The starting design is a 123-residue nanobody against the flagellar transcriptional regulator FlhC of Verminephrobacter eiseniae.

Target sequence: MSTNVAKARVKSVLNESRQIERAAVLIRMGARMQVLESETTLSYERLIRLYKEIAGKSPSKGQLPFSTDWFLTWQENIHSSLFLNIYEYLSKGLDLDAVELLIRAYRLYDEQVTTTAIAPLLSFTRAWRLVKFVDAGMLTRTRCARCGGQFVTELYESRHFICGLCHPPARAGKSRVAGALMLH

Starting design: EVQLVESGGGLVQPGGSLRLSCAASGFSLITVFAIGWVRRAPGKGEELVAYIHIILGATWYADSVKGRFTISADISKNTAYLQMNSLRVEDTAVYYCARGNRPLGSGLYIDYWGQGTLVTVSS

Co-folded model of the target and the binder:
């Protein structure tokens, strides 16, 4: 056995430890198996065992029912846009791998929405899927012509695009008007 | 300790310009929903002038200032700005920087504001 084999074994052990730690973080954030399989090098069997250990239950089965359309629906679009803007901001300011950027961006998104007593509509798995759609060129950010905010849209969206904050759907309820001053 | 410190107020002639700054400390702008400007003219109530949703970059302006005022933020400097152009006598007021924690699409719910900076527009 050469020194190259010894180095490979040490690297493999340290890499497996890092992969286990990464998988553990992702599981605690609610990531589904597709995320774990995509973002770690652990075997399916190891991921299942680790998932049961951390979450206390088996992971959900079945395909992800995620299409690009979900990210374009009114409130889901606003939550997706919050997350994606944070992700893009961190990517310019930090030299981190994509998984670490995803984790940090999602924590900030979750913190921002939960401070308003509103449950986050965007799950961690959906945030991961959104980044994949953007990387694949299926979704992008577009500025609203009215407010200048950046929102998730299909590619080649019109420069006349108006966001869901400026033009909420007719069925959105009574509290649709922005700009009202609310004081404690 | 959360602080918002306004600066840049002063005396200016009608048609002039001023740039207000709001330096935030004790929190990062990226963690808040919005930063806004509220003004109080002598003998009058509070008027929400403008706000910016920090993460989205979405802005809102009162009709009275639309086209003349521009709100912006620099996350790296933890500072928000209000560029006021084409100032009028009726813009005379104390301007307060305000931190908003409001759900999306609902305007500004202020949970903190600073001591204010006086803007006087007079010949």
């Amino acid at each position: 056995m050469s020194t190259n084999v010894a180095k490979a074994r040490v690297k493999s052990v340290l890499n497996e430890s890092r992969q286990i730690e990464r998988a553990a973080v992702l599981i605690r954030m609610g990531a589904r198996m597709q995320v774990l399989e995509s973002e770690t090098t652990l075997s399916y069997e190891r991921l299942i065992r680790l998932y049961k250990e951390i979450a206390g239950k088996s992971p959900s089965k079945g395909q992800l029912p995620f299409s690009t359309d979900w990210f374009l629906t009114w409130q889901e679009n606003i939550h997706s846009s919050l997350f994606l803007n944070i992700y893009e901001y961190l990517s310019k300011g930090l030299d981190l791998d994509a998984v670490e950027l995803l984790i940090r961006a999602y924590r900030l998104y979750d913190e921002q929405v939960t401070t308003t007593a509103i449950a986050p509509l965007l799950s961690f798995t959906r945030a991961w899927r959104l980044v994949k759609f953007v990387d694949a060129g299926m979704l992008t950010r577009t500025r609203c012509a009215r407010c200048g905010g950046q929102f998730v849209t299909e590619l080649y969206e019109s420069r006349h695009f108006i966001c869901g904050l400026c033009h909420p759907p007719a069925r959105a309820g009574k509290s649709r008007v922005a700009g009202a001053l609310m004081l404690h | 300790e959360v602080q918002l410190v306004e600066s840049g107020g002063g005396l200016v002639q009608p048609g002039g310009s001023l740039r207000l700054s709001c330096a935030a400390s004790g929190f990062s702008l990226i963690t808040v929903f919005a930063i806004g400007w509220v003004r109080r003219a002598p003998g009058k109530g509070e008027e929400l002038v403008a706000y910016i949703h920090i993460i989205l970059g979405a802005t809102w302006y009162a009709d009275s200032v639309k086209g003349r005022f521009t709100i912006s933020a620099d996350i790296s400097k933890n500072t928000a700005y209000l560029q006021m152009n084409s100032l009028r006598v009726e813009d005379t007021a104390v301007y307060y920087c305000a931190r908003g924690n409001r759900p999306l699409g609902s305007g500004l719910y202020i949970d903190y504001w600073g001591q204010g900076t006086l803007v006087t527009v007079s010949s």

Numbering is sequential along each chain and follows no antibody scheme. All structures and outcomes described here are computed, not measured.

In CDR1, Ile30 rests on target Tyr89, and the loop's backbone hydrogen-bonds to target Gln112. In CDR2, Ile55 and Leu56 cover a largely hydrophobic target patch of Ser81, Leu82, Ile86 and Phe151, while the backbone pairs with target Cys147 and Gln150. CDR3 lies against target Ile78, His79, Thr116 and Ile118, then pairs with Met182 in the target's C-terminal tail.

The first mutant, Leu108Ile with Tyr109Arg in CDR3, ranks lower than the start. Binder Ile108 adds a backbone hydrogen bond to target Ala180, but Arg109 lies on target His184 where the tyrosine covered Met182. Lost aromatic packing may contribute to the drop.

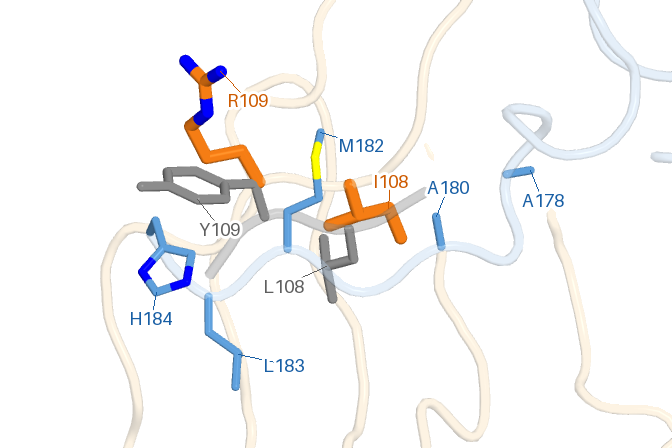
Leu108Ile and Tyr109Arg near target Ala180, Met182 and His184, with old side chains gray, new ones orange and target residues blue. These views use one predicted model apiece and draw its polar contacts as dashes; the text counts only contacts that most of the models share.

Combining Ile55Leu in CDR2 with Ser106Gly in CDR3 is predicted to be harmful. Leu55 trades target Leu82 for Tyr89, and its neighbor Leu56 loses target Phe151, suggesting a poorer fit to the hydrophobic patch. Position 106 only grazes the target with either residue.

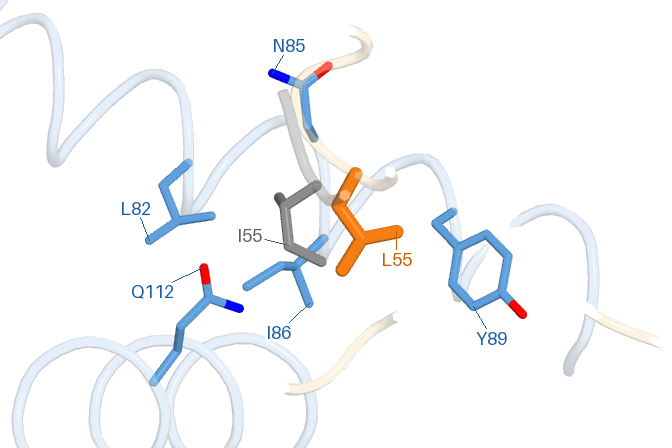
Ile55Leu beside target Leu82, Ile86 and Tyr89.

The mutant carrying Leu56Ser and Leu108Gln ranks far lower. It cannot be placed reliably on the target, so its contacts are unknown. A small polar serine is unlikely to reproduce the packing of Leu56 on target Ser81, Leu82 and Phe151, though Gln108 may share the blame.

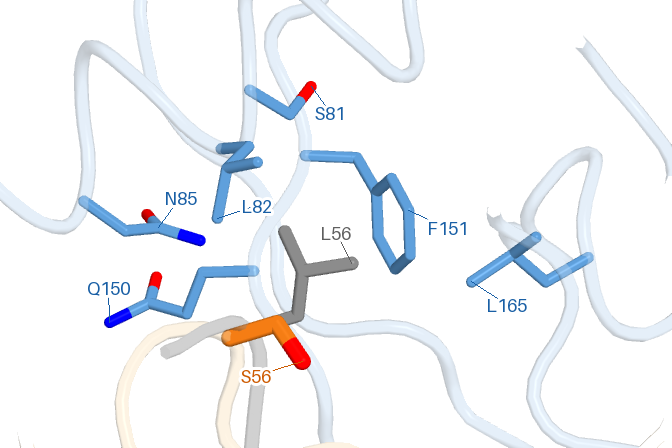
Leu56Ser among target Ser81, Leu82, Gln150 and Phe151.

Leu108Ile alone probably ranks lower. Its backbone again bonds to target Ala180 as well as Met182, but binder Ile55 loses target Leu82 and binder Leu56 loses target Phe151. The added bond may not repay the looser CDR2 packing.

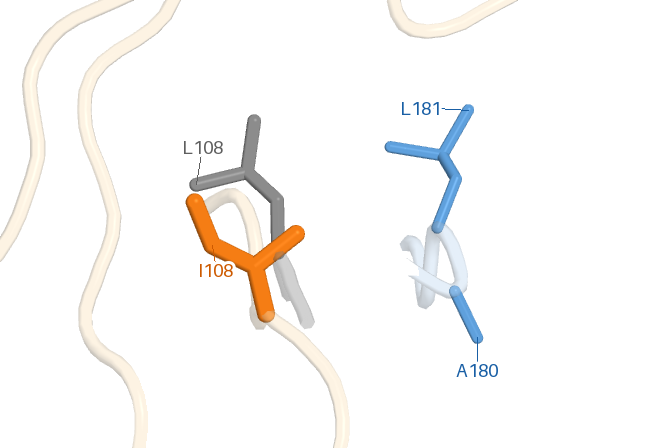
Leu108Ile next to target Ala180 and Leu181.

Together, Gly105Tyr and Gly107Asn in CDR3 are predicted to be harmless, with no gain. Where the glycines made little contact, Tyr105 packs against target Trp74, Gln75 and Ser175 and hydrogen-bonds to His79, while Asn107 meets target Met182. These added contacts do not explain the level result, and the start remains the running best.

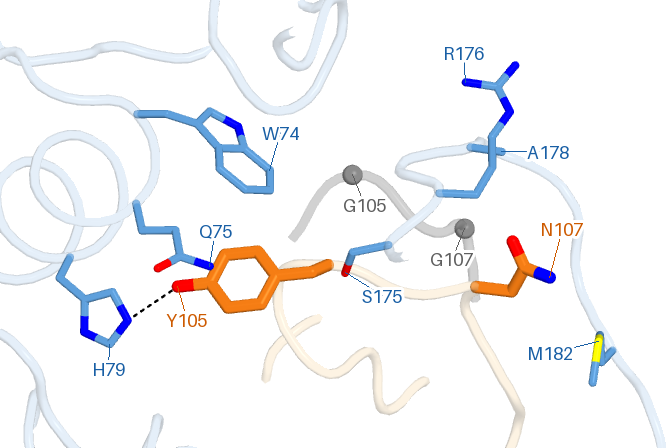
Gly105Tyr and Gly107Asn near target Trp74, His79 and Met182, with the old binder laid onto the new pose.

Pro103Leu with Tyr109Arg ranks slightly higher and becomes the running best. Leu103 keeps the proline's contact with target Ile118 and exchanges Thr116 for Leu82, while Arg109 lies on target Met182 as the tyrosine did. A better hydrophobic match at 103 is plausible, but neither replacement is tested alone.

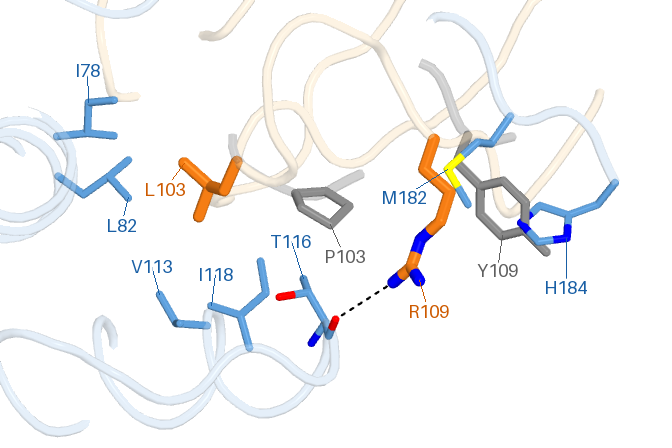
Pro103Leu and Tyr109Arg with target Leu82, Thr116, Ile118 and Met182.

Gly57Gln in CDR2 leaves the ranking about the same and is not kept. The glutamine hydrogen-bonds to target Arg143, which the glycine only brushed, and the binder shifts. Such polar bonds compete with water, which may explain the lack of benefit.

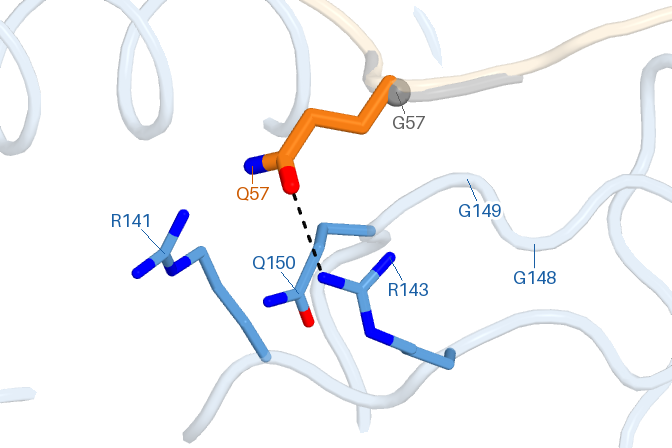
Gly57Gln beside target Arg141, Arg143 and Gln150.

With Leu56His and Thr59Tyr, the nanobody is predicted to bind far more weakly. No dependable pose emerges. The original residues paired with the target backbone at Gln150 and Cys147, so a polar ring on the hydrophobic patch, a bulky one at 59, or both may unseat CDR2.

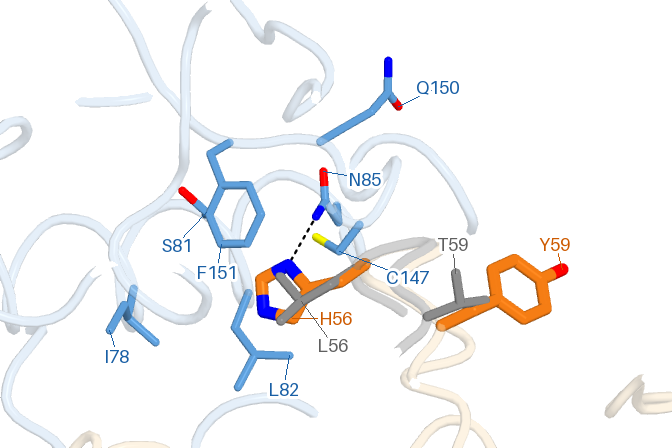
Leu56His and Thr59Tyr near target Leu82, Cys147, Gln150 and Phe151.

Ile30Tyr in CDR1, paired with Ile55Thr, ranks lower. Both positions keep their packing partners and gain hydrogen bonds to target Gln112, Tyr30 through its backbone. However, the binder moves and its Val32 loses a backbone bond to that glutamine, which may offset the gains.

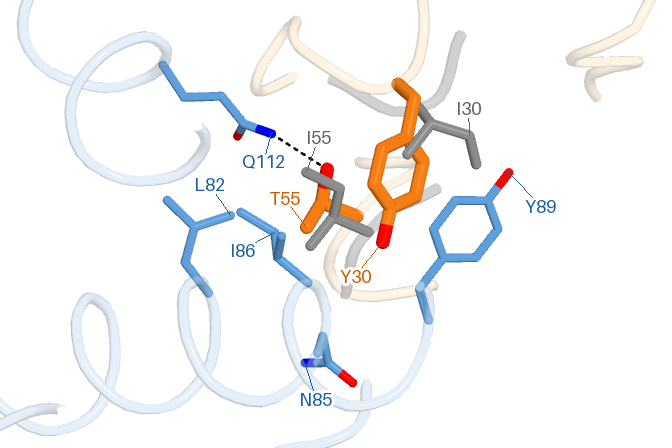
Ile30Tyr and Ile55Thr against target Ile86, Tyr89 and Gln112.

The CDR3 replacements Leu108Ser and Arg109Asn are predicted to be harmful. Position 108 loses its backbone bonds to target Ala180 and Met182, position 109 leaves Met182, and the pose changes. Short polar residues here seem less able to hold the loop against the tail.

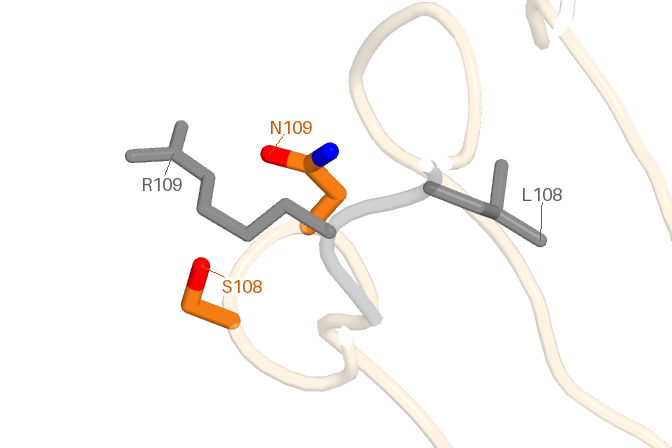
Leu108Ser and Arg109Asn, with the old binder laid onto the new pose and no target residue close enough to draw.

A mutant with Ile30Phe and Arg109Gln ranks about level with the running best and is set aside. Phe30 extends from target Tyr89 to target Ile86 and Leu108, and Gln109 keeps target Met182 while hydrogen-bonding to His184. Both sites appear to accept other side chains that preserve the existing packing.

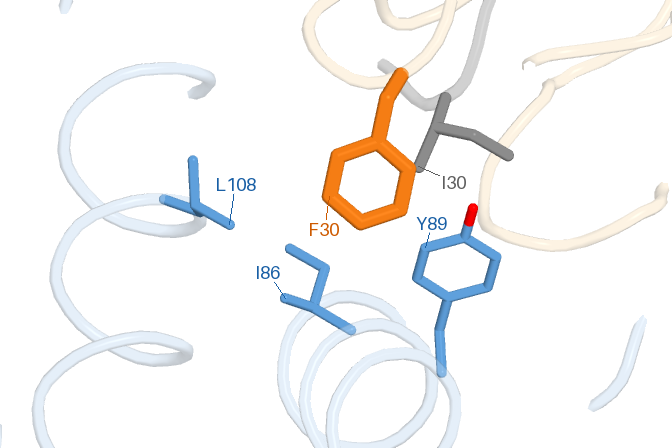
Ile30Phe among target Ile86, Tyr89 and Leu108.

Asn101Ser in CDR3 is predicted to be harmless but no help, and is not retained. The shorter serine gives up most of the asparagine's contact with target Thr116, suggesting that this contact contributes little.

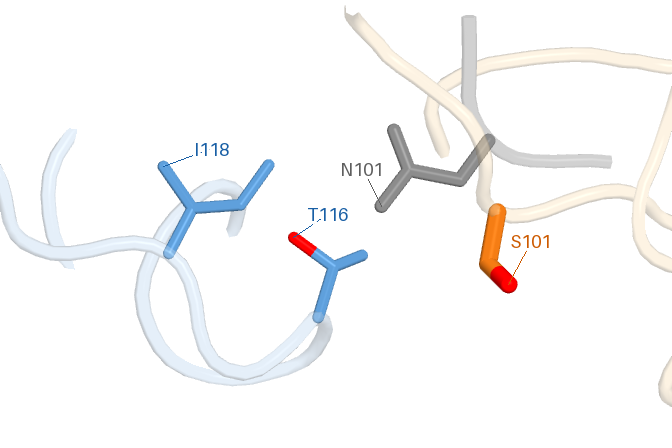
Asn101Ser near target Thr116 and Ile118.

Introducing His53Phe in CDR2 and Gly107Phe in CDR3 lowers the ranking. Position 53 stays marginal, whereas Phe107 packs widely on the target's tail, including Arg176, Leu181 and Met182. The added bulk may displace the binder, since the pose shifts and binder Val32 loses its bond to target Gln112.

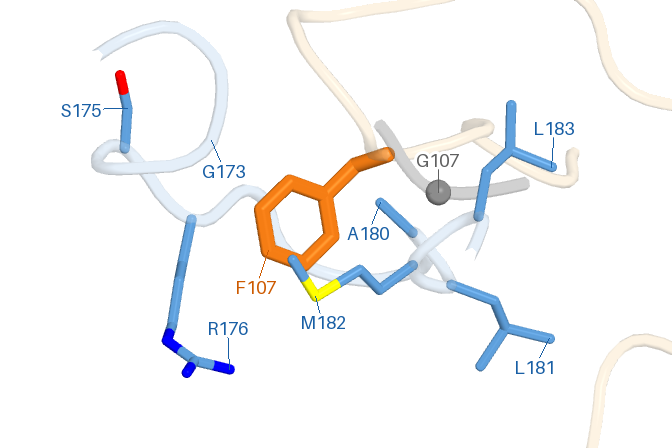
Gly107Phe against target Arg176, Ala180, Leu181 and Met182.

The CDR3 mutant with Ser106Thr and Ile110Leu is predicted to bind more weakly. Neither new residue holds a steady contact in the altered pose. Ser106 was already peripheral, so loss of the backbone bond between Ile110 and target Met182 is the likelier cause; β-branched isoleucine may better support an extended backbone.

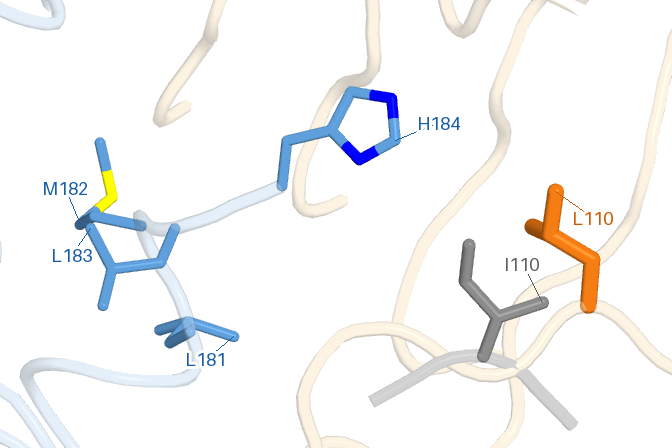
Ile110Leu beside target Leu181, Met182 and Leu183.

Asp111Ser in CDR3 makes no appreciable difference to the ranking and is not adopted. Both side chains merely skim target His184, consistent with a position at the rim of the interface.

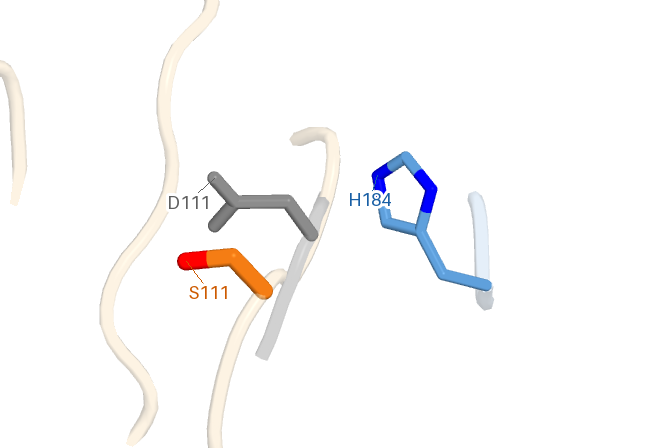
Asp111Ser near target His184.

On its own, Ile55Thr is predicted to be slightly helpful and joins the running best. Threonine keeps the β-branched shape and the contact with target Ile86, but releases Leu82. Binder Ile30 now reaches target Leu108, and binder Phe33 reaches target Gln112 and Val113, so the smaller residue may let CDR1 settle closer. The earlier loss with Ile30Tyr therefore points to the tyrosine or to the combination.

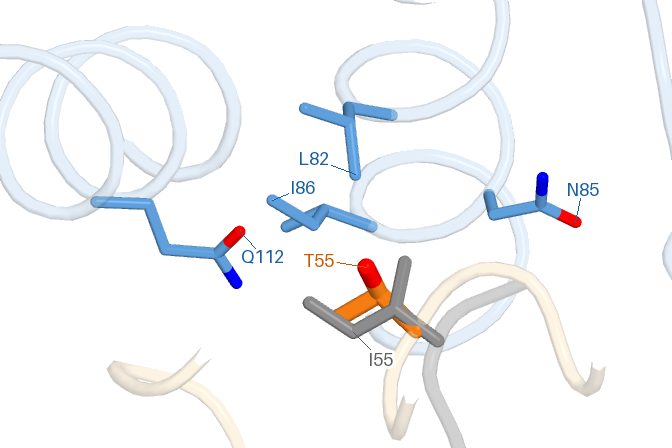
Ile55Thr with target Leu82, Asn85, Ile86 and Gln112.

His53Ala with Leu104Arg ranks higher, and both are carried forward. Ala53 has no steady contact, where the histidine had little. Leu104 lay on target Trp74, Gln75 and Ile78, whereas Arg104 packs on target Ile118 and hydrogen-bonds to the backbone of Ala117, a role suited to its long stem and polar tip. As the pose shifts, binder Phe33 leaves target Gln112, Val113 and Thr116 for Leu165, whose backbone also bonds to binder Arg102. Either replacement could drive this rearrangement.

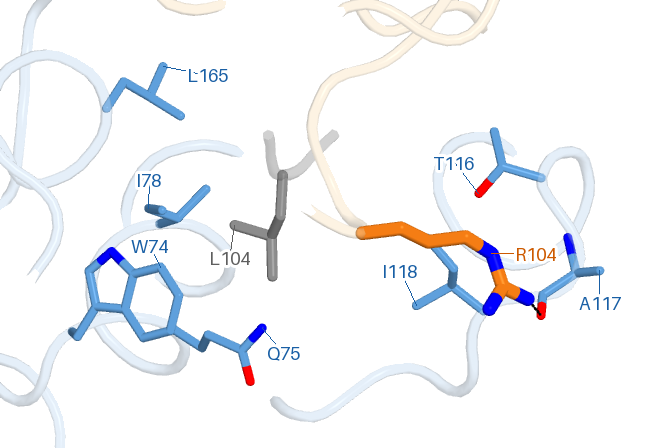
Leu104Arg among target Trp74, Ile78, Ala117 and Ile118.

Ile30Arg with Arg104Gly ranks about the same, leaving the running best in place. Arg30 keeps target Tyr89 and hydrogen-bonds to it but loses target Ile86 and Leu108, while Gly104 gives up target Ala117 and Ile118. Either Arg104 is dispensable or gains elsewhere, such as binder Thr55 bonding to target Gln112, compensate.

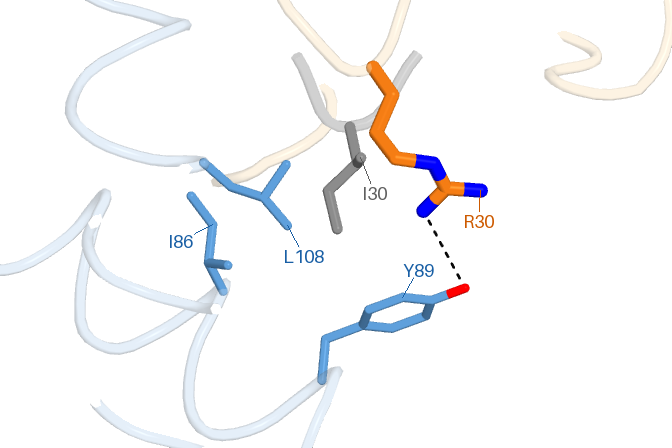
Ile30Arg beside target Ile86, Tyr89 and Leu108.

The best design overall carries His53Ala, Ile55Thr, Pro103Leu, Leu104Arg and Tyr109Arg. It ranks far higher than the start, and its interface is predicted with confidence.

Final design: EVQLVESGGGLVQPGGSLRLSCAASGFSLITVFAIGWVRRAPGKGEELVAYIAITLGATWYADSVKGRFTISADISKNTAYLQMNSLRVEDTAVYYCARGNRLRGSGLRIDYWGQGTLVTVSS

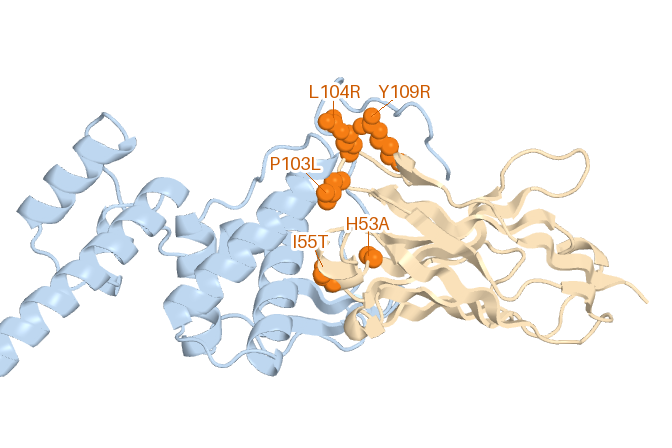
The final complex, with the target pale blue, the binder pale orange and side chains that differ from the start as orange spheres.

The predictions favor a binder that combines hydrophobic packing on the target's helices with backbone pairing at Cys147, Gln150 and the tail. In CDR2, this means leucine at 56 over target Leu82 and Phe151, a small β-branched threonine at 55, and Thr59 retained. In CDR1, position 30 covers target Tyr89 and tolerates some variety, while the backbone holds target Gln112. In CDR3, binder Leu108 and Ile110 pair with the tail. Hydrophobic Leu103 near target Ile118 is favored together with long-chained Arg109 on target Met182, as is Arg104 together with a small Ala53.

The predictions most disfavor mutants with a polar residue at 56, although each also carries a second replacement. They also weigh against short polar residues at binder 108 and 109, paired phenylalanines at 53 and 107, and Tyr30 alongside Thr55. Mutants that interchange leucine and isoleucine at 55, 110 and probably 108 rank lower too. Extra contacts at the rim, from positions such as 57, 105 and 107, bring no predicted gain.